Student: The target is a UPF0374 protein from Paenibacillaceae: MNKPVTIQAYKFGGRLHYEWQAEIVQQTEQYVMVLCQANRTFIHHTKGTTFTIPYPSLEVFYFDQWYTAAISFQAEERLMYYCNIAMPVKLQNDVLSFVDLDLDYLKEPDEDWKVVDREEFERHQQQYSYPAELVEQAEQGLQTLQQVVASGQFPFDGSINYALLKQSLQGTAIADFK

The starting design is a 67-residue minibinder: SELEEDERLLSALRRLRREAQRAKRRVDAVDDDDEDAEALRAELDAIVDAYLDVNLEFFRFLRRARK

In silico complex, binder last:
């Protein structure tokens, strides 16, 4: 039985930004991987609303890296990658928490990897008074992530795939009909 | 609004899932060498592709909404 966990994203300065529920499926000294079920409730604390996320994902949170990696599946070979630049995760009392630092690195099916929200990162540096050391770590985190992706290292090496996700899913994924 | 967009996308996914289930049952009701098998599979494939398009649209929506 997988261990329930709450995923909490903060903005710099301690404001809880959003959260959802997941299950820990693997943990090492370097990372924790969680299964996020289809149709989960996404609580957006900043906006005071909720959304439903209809697709499942496997997400890797690192204790020693400045990024996260979420892998979502449309079909066996149609993956969506969404990686936040963030401070290393903390796991305490069945809560995985991280500080989101605005920059994202993502890949949609049939598209190249791209960096997004750099303008927001630059605005937030001033608005939230990011220390120079935080900015340096965020930029290094992005550079490291880009190198990990380009060299095909875990979790971008195919080891997280639809077969693994399908084994963990509750209910029928649409790709099962093809 | 973002809530309305979320509801619209969820509704579309639910409808397409039901349509895919019906199309799958039609595919399963015939042998692979049946004269209708290719057409039924093509119909199912089109519905699944439409679902996957909405799923990608949802991914893009949620990326924006997380901000």
């Amino acid at each position: 039985m997988n261990k329930p966990v709450t995923i909490q994203a903060y903005k710099f300065g301690g404001r809880l930004h959003y959260e959802w529920q997941a299950e820990i499926v693997q943990q090492t000294e370097q990372y924790v991987m969680v299964l996020c079920q289809a149709n989960r409730t996404f609580i957006h604390h900043t906006k005071g609303t909720t959304f439903t996320i209809p697709y499942p994902s496997l997400e890797v949170f690192y204790f020693d890296q400045w990024y996260t990696a979420a892998i979502s599946f449309q079909a066996e070979e149609r993956l969506m990658y969404y990686c936040n630049i963030a401070m290393p995760v903390k796991l305490q009392n069945d809560v995985l928490s991280f500080v989101d630092l605005d920059l994202d690195y993502l890949k949609e099916p049939d598209e190249d990897w791209k960096v997004v929200d750099r303008e927001e990162f630059e605005r937030h540096q001033q608005q939230y008074s990011y220390p120079a050391e935080l900015v340096e770590q965020a930029e290094q985190g992005l550079q490291t992530l880009q190198q990990v992706v380009a060299s095909g290292q875990f979790p971008f090496d195919g080891s997280i795939n639809y077969a693994l996700l399908k084994q963990s899913l509750q209910g029928t994924a649409i790709a099962d009909f093809k | 609004s973002e809530l309305e967009e979320d509801e619209r996308l969820l509704s579309a996914l639910r409808r397409l899932r039901r349509e895919a289930q019906r199309a799958k049952r039609r595919v399963d009701a015939v042998d692979d060498d049946d004269e209708d098998a290719e057409a039924l599979r093509a119909e199912l494939d089109a519905i699944v592709d439409a679902y996957l398009d909405v799923n990608l649209e949802f991914f893009r929506f949620l990326r924006r909404a997380r901000k």

Where do they meet?

Tutor: The binder's two helices cover target strands bearing Phe42, Phe51, Ile53, Met80 and Tyr82. Helix 1 and early helix 2 flank the target's Phe177, while the binder's tail reaches acidic Asp104, Asp117 and Glu120. All structures and outcomes here are computed predictions, not assay measurements.

Student: Would you expect K67R to destabilise the complex?

Tutor: No, predicted stability stays about the same. Arginine keeps lysine's salt bridge to the target's Asp117, loses those to Asp104 and Glu120, and adds a backbone hydrogen bond with His17. Either positive residue seems to suit this patch. Lysine stays.

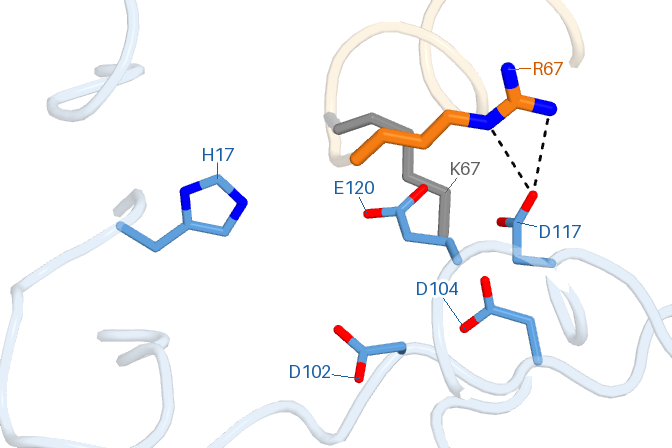
K67R, with the old side chain gray, the new one orange, and target residues including Asp104, Asp117 and Glu120 blue. In every panel, a dashed line is a polar contact in that particular model; some don't hold up in repeat predictions, and the text doesn't count them.

Student: How does F59W stack up against the parent sequence?

Tutor: Ahead in predicted binding, so it carries forward. Tryptophan keeps phenylalanine's contacts with the target's Tyr55, Met80, Tyr82 and Glu108, and also reaches Leu106. The larger ring probably fills this mostly hydrophobic surface better.

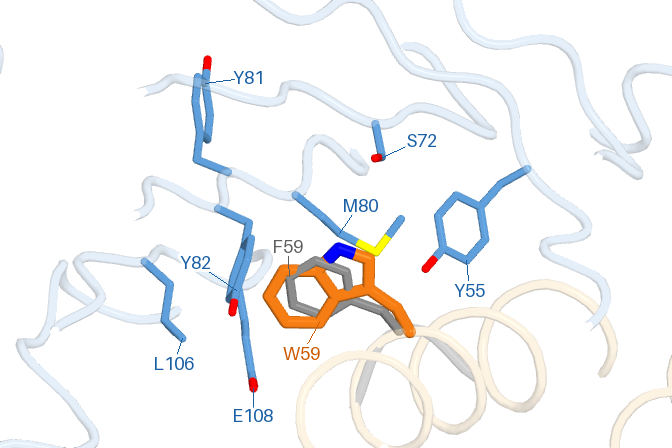
F59W beside target Tyr55, Met80, Tyr82 and Leu106.

Student: Would L52E make the binder better?

Tutor: Probably not; it looks unchanged, so leucine stays. Glutamate gives up packing on the target's Ile174 but forms a salt bridge with Arg78, perhaps an even trade.

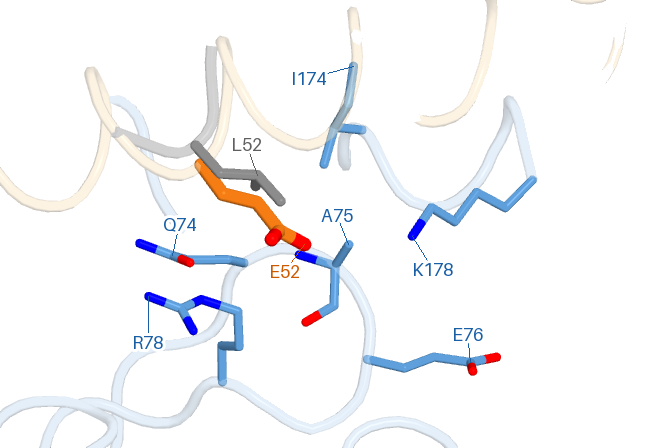
L52E beside target Gln74, Arg78 and Ile174.

Student: How would you rate L52E/F61W/L62F for affinity?

Tutor: Positive, the predictions say, and all three are kept. Binder Glu52 again pairs with the target's Arg78, and Trp61 rests on Phe51 as phenylalanine did. Phe62 exchanges leucine's contact with target Tyr55 for Phe42. Since L52E alone is neutral, the larger rings plausibly help, though neither is isolated.

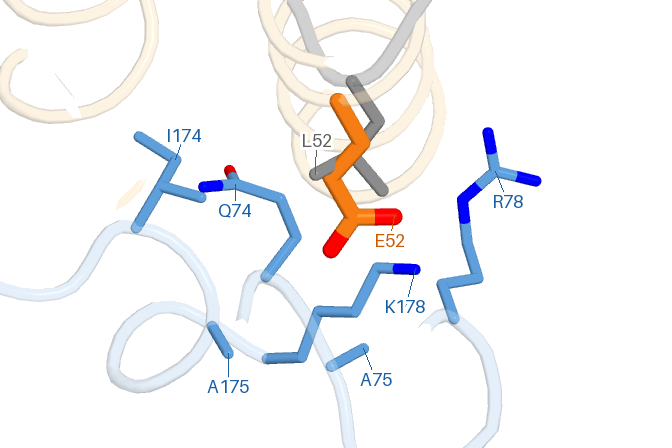
L52E near target Gln74, Arg78 and Lys178.

Student: How does D49E/L56E/F58M/K67V compare with the parent sequence?

Tutor: It falls far short in predicted affinity, and the pose shifts. Binder Val67 cannot form lysine's salt bridges to the target's Asp104 and Asp117, and Glu49 loses the one to Lys178. Glu56 swaps packing on target Met80 for pairing with Arg78, and Met58 leaves Ile53. The blame cannot be divided.

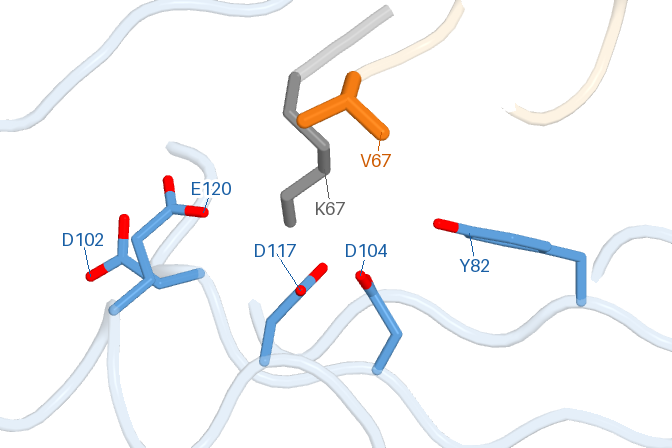
K67V beside target Asp104, Asp117 and Glu120.

Student: Can R66Y be regarded as beneficial?

Tutor: No, it is predicted to be detrimental. Binder Arg66 lies against the target's Phe42 and Tyr82 and hydrogen-bonds to Tyr18. Tyrosine keeps a backbone bond to Tyr18 but moves toward His44, Lys47 and Phe51. A long, flexible cation probably fits among those rings better.

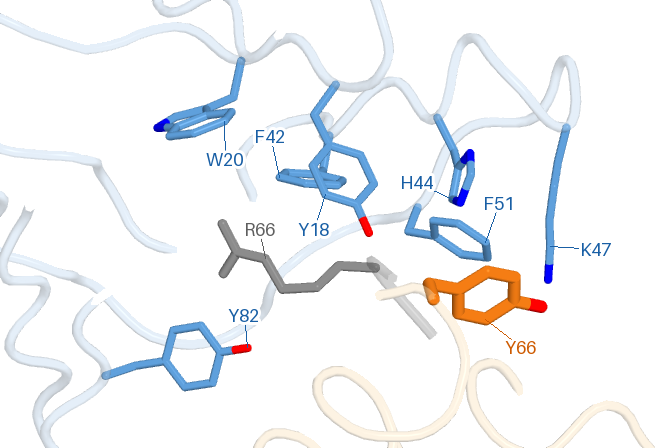
R66Y among target Tyr18, Phe42, His44 and Tyr82.

Student: Would you expect D6N/R14D/R17M/N55K to destabilise the complex?

Tutor: No, the complex is likely stabilised, and this becomes the parent sequence. Binder Met17 replaces arginine's hydrogen bond to the target's Thr172 with hydrophobic packing on Ile174 and Phe177. Asn6 gains a hydrogen bond to the target backbone at Thr52, and Lys55 bonds to the Phe73 backbone instead of Gln74. Position 14 has no lasting contact either way. No single substitution can take the credit.

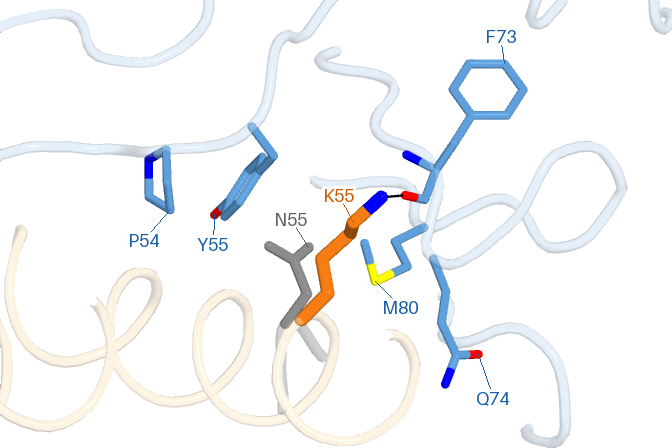
N55K beside target Tyr55, Phe73 and Gln74.

Student: Where does N6K/R41P/D53Y stand against the parent sequence?

Tutor: Far behind in predicted binding, with no reliable placement of the binder. In the parent, Asn6 and Arg41 hydrogen-bond to the target backbone at Thr52 and Phe177, while Asp53 only grazes Gln74. Proline may disturb helix 2, but that is conjecture.

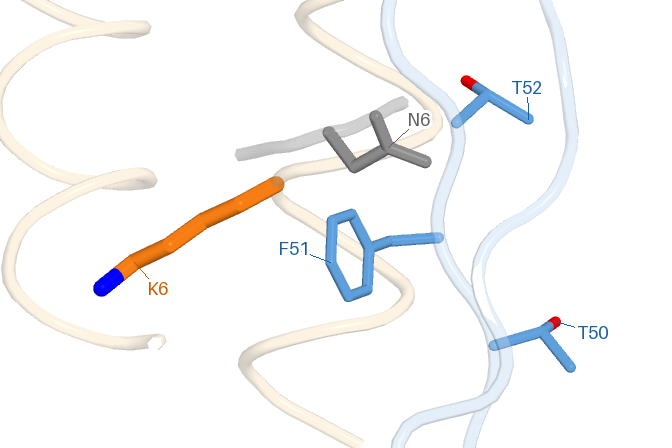
N6K near target Thr50, Phe51 and Thr52.

Student: Would R41I make the binder better?

Tutor: Probably not; it looks far worse, and the binding pose is uncertain. Isoleucine cannot make arginine's hydrogen bond to the target's Phe177 backbone, though that alone may not explain so large a drop.

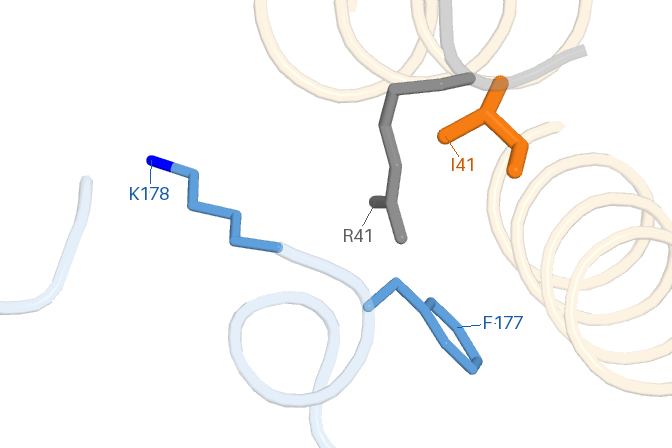
R41I, laid onto the parent's pose, near target Phe177 and Lys178.

Student: How would you rate L13M/A20G/L44F/A65P for affinity?

Tutor: Strongly negative in the prediction, with a shifted pose. Binder positions 13, 20 and 65 lose their hold on the target's Pro54, Phe177 and Phe51 respectively, while Phe44 keeps leucine's contact with Phe177. Glycine and proline both tend to weaken helices, which may contribute.

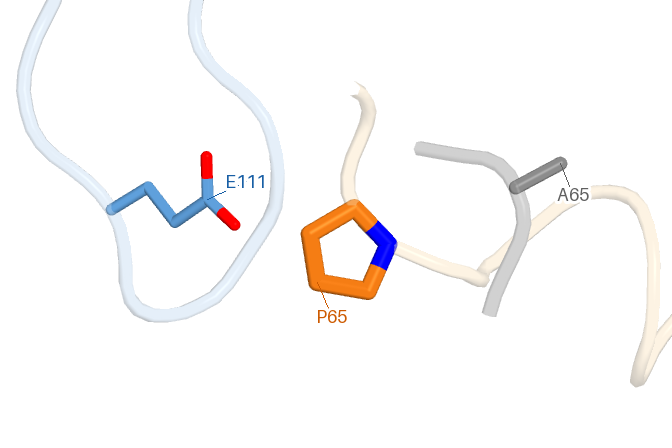
A65P near target Glu111, with the old binder laid onto the new pose.

Student: How does E52Q/L56K/R66F/K67M compare with the parent sequence?

Tutor: Its predicted affinity is far lower. Binder Gln52 loses glutamate's salt bridge, which in this parent goes to the target's Lys178, and Lys56 leaves Met80 and Glu108. Phe66 loses target Tyr82, and Met67 abandons the acidic patch. Removing both tail charges is a plausible contributor.

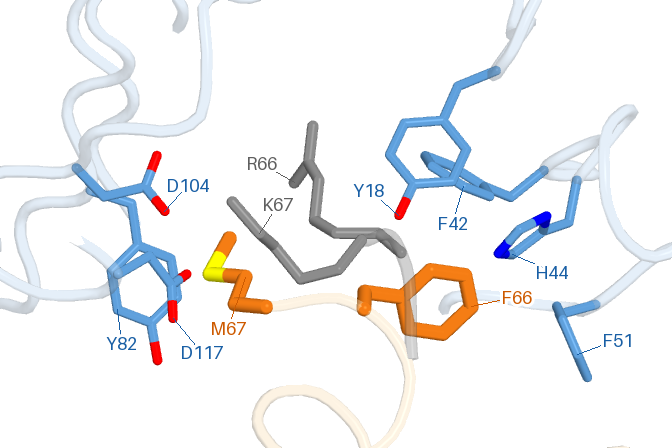
R66F/K67M among target Tyr18, Phe42, Tyr82, Asp104 and Asp117.

Student: Can Q21T/K55M/F58W/R66Y be regarded as beneficial?

Tutor: No, it is predicted to be highly detrimental. Binder Tyr66 again loses the target's Phe42 and Tyr82, and Met55 cannot bond to the Phe73 backbone. Thr21 still meets target Phe177, and Trp58 adds Thr52. R66Y already hurts alone in an earlier parent, but may not account for everything.

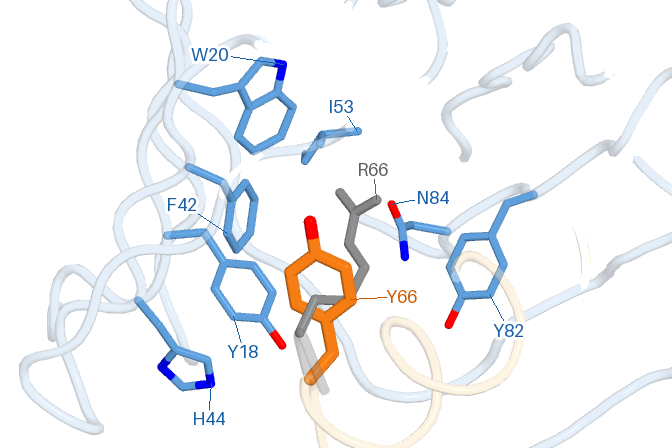
R66Y beside target Tyr18, Phe42 and Tyr82.

Student: Would you expect A20G/E52S/F58W/F62H to destabilise the complex?

Tutor: Yes, it is likely destabilised severely. Binder Gly20 scarcely reaches the target's Phe177, and Ser52 loses the Lys178 salt bridge. Trp58 again adds target Thr52. His62 keeps phenylalanine's partners, Phe42 and Ile53, but its polar ring may suit them less. No substitution is isolated.

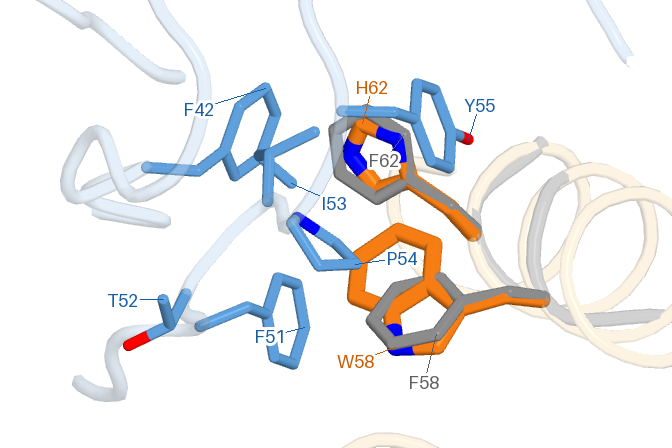
F58W/F62H beside target Phe42, Ile53, Pro54 and Tyr55.

Student: How does L10F/W59N/R63L stack up against the parent sequence?

Tutor: Behind it in predicted binding. Binder Asn59 retains only the target's Met80 from tryptophan's broad footprint, and Leu63 keeps Tyr82 but loses Leu106. Phe10 adds target Asn39. The lost packing probably outweighs that addition.

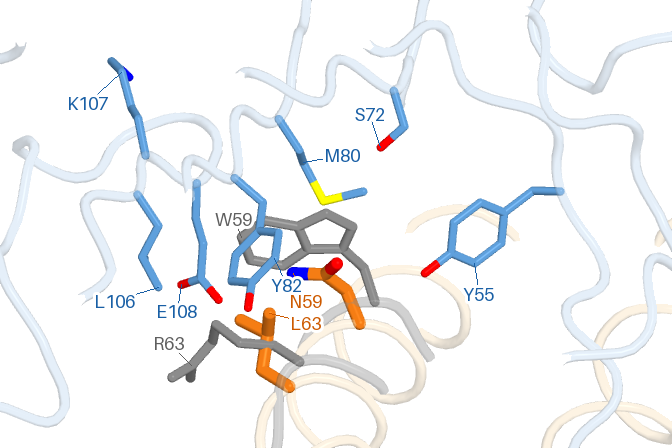
W59N/R63L beside target Met80, Tyr82 and Leu106.

Student: Would Q21M make the binder better?

Tutor: Probably not; it looks unchanged, so glutamine stays. Both side chains lie against the target's Phe177, and extra hydrophobicity seems to add little here.

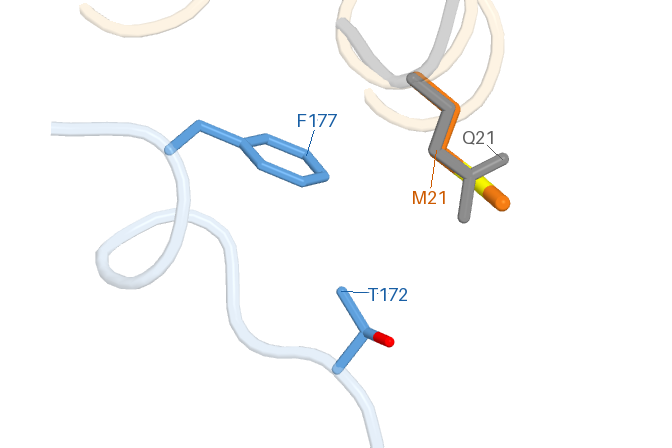
Q21M near target Thr172 and Phe177.

Student: How would you rate R64M for affinity?

Tutor: Null, going by the prediction, so arginine stays. Either residue only brushes the target's Lys47, which probably explains the tolerance.

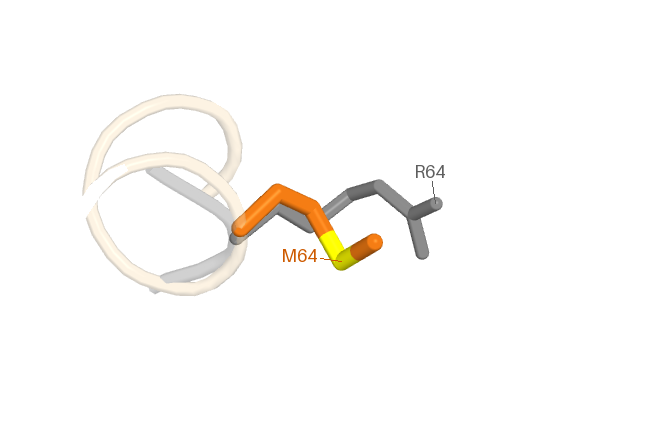
R64M, with no target residue close enough to be drawn.

Student: How does M17L/R41W/W59S/K67H compare with the parent sequence?

Tutor: It falls short in predicted affinity. Binder Leu17 loses the target's Ile174, Trp41 loses the bond to Phe177, and Ser59 gives up Tyr82, Leu106 and Glu108. His67 offers hydrogen bonds to target Asp117 and Glu120 in place of salt bridges. The drop is milder than with R41I, so losing arginine's bond is unlikely to explain that result fully.

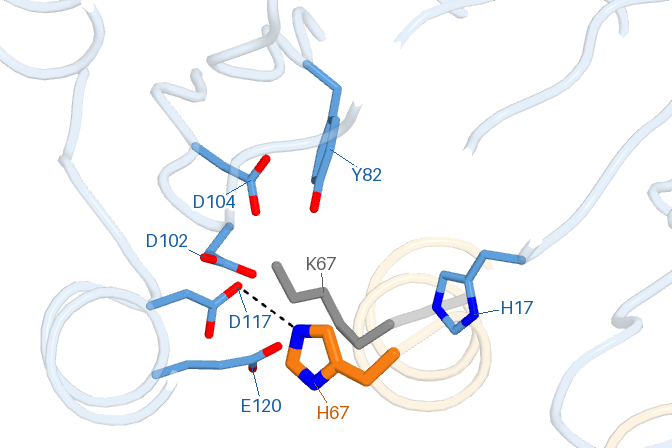
K67H beside target Asp104, Asp117 and Glu120.

Student: Which design is best overall?

Tutor: The one carrying D6N/R14D/R17M/L52E/N55K/F59W/F61W/L62F. It is predicted to bind far better than the start, with a confidently modelled interface: SELEENERLLSALDRLMREAQRAKRRVDAVDDDDEDAEALRAELDAIVDAYEDVKLEFWRWFRRARK

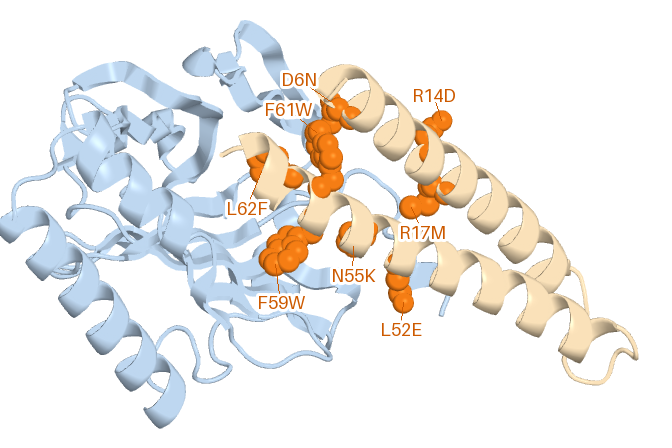
The final complex, with the target pale blue, the binder pale orange, and side chains that differ from the start as orange spheres.

Student: What does this target want from a binder?

Tutor: The predictions favor an aromatic face on helix 2. The clearest case is binder Trp59, spanning the target's Tyr55, Met80, Tyr82 and Leu106. Binder Phe58, Trp61 and Phe62 cover target Phe42, Phe51, Ile53 and Pro54, while Met17, Ala20 and Leu44 gather around Phe177, though evidence for these comes from combined substitutions.

Around that core, they favor arginine at binder positions 41 and 66, and a positive residue at 67 facing the target's acidic patch. Binder Asn6 and Lys55 supply hydrogen bonds to the target backbone. Positions 21 and 64 tolerate methionine without gain.

They disfavor isoleucine at binder position 41 and tyrosine at 66. Less certainly, they argue against small polar residues at 59, an uncharged tail, and glycine or proline within the helices.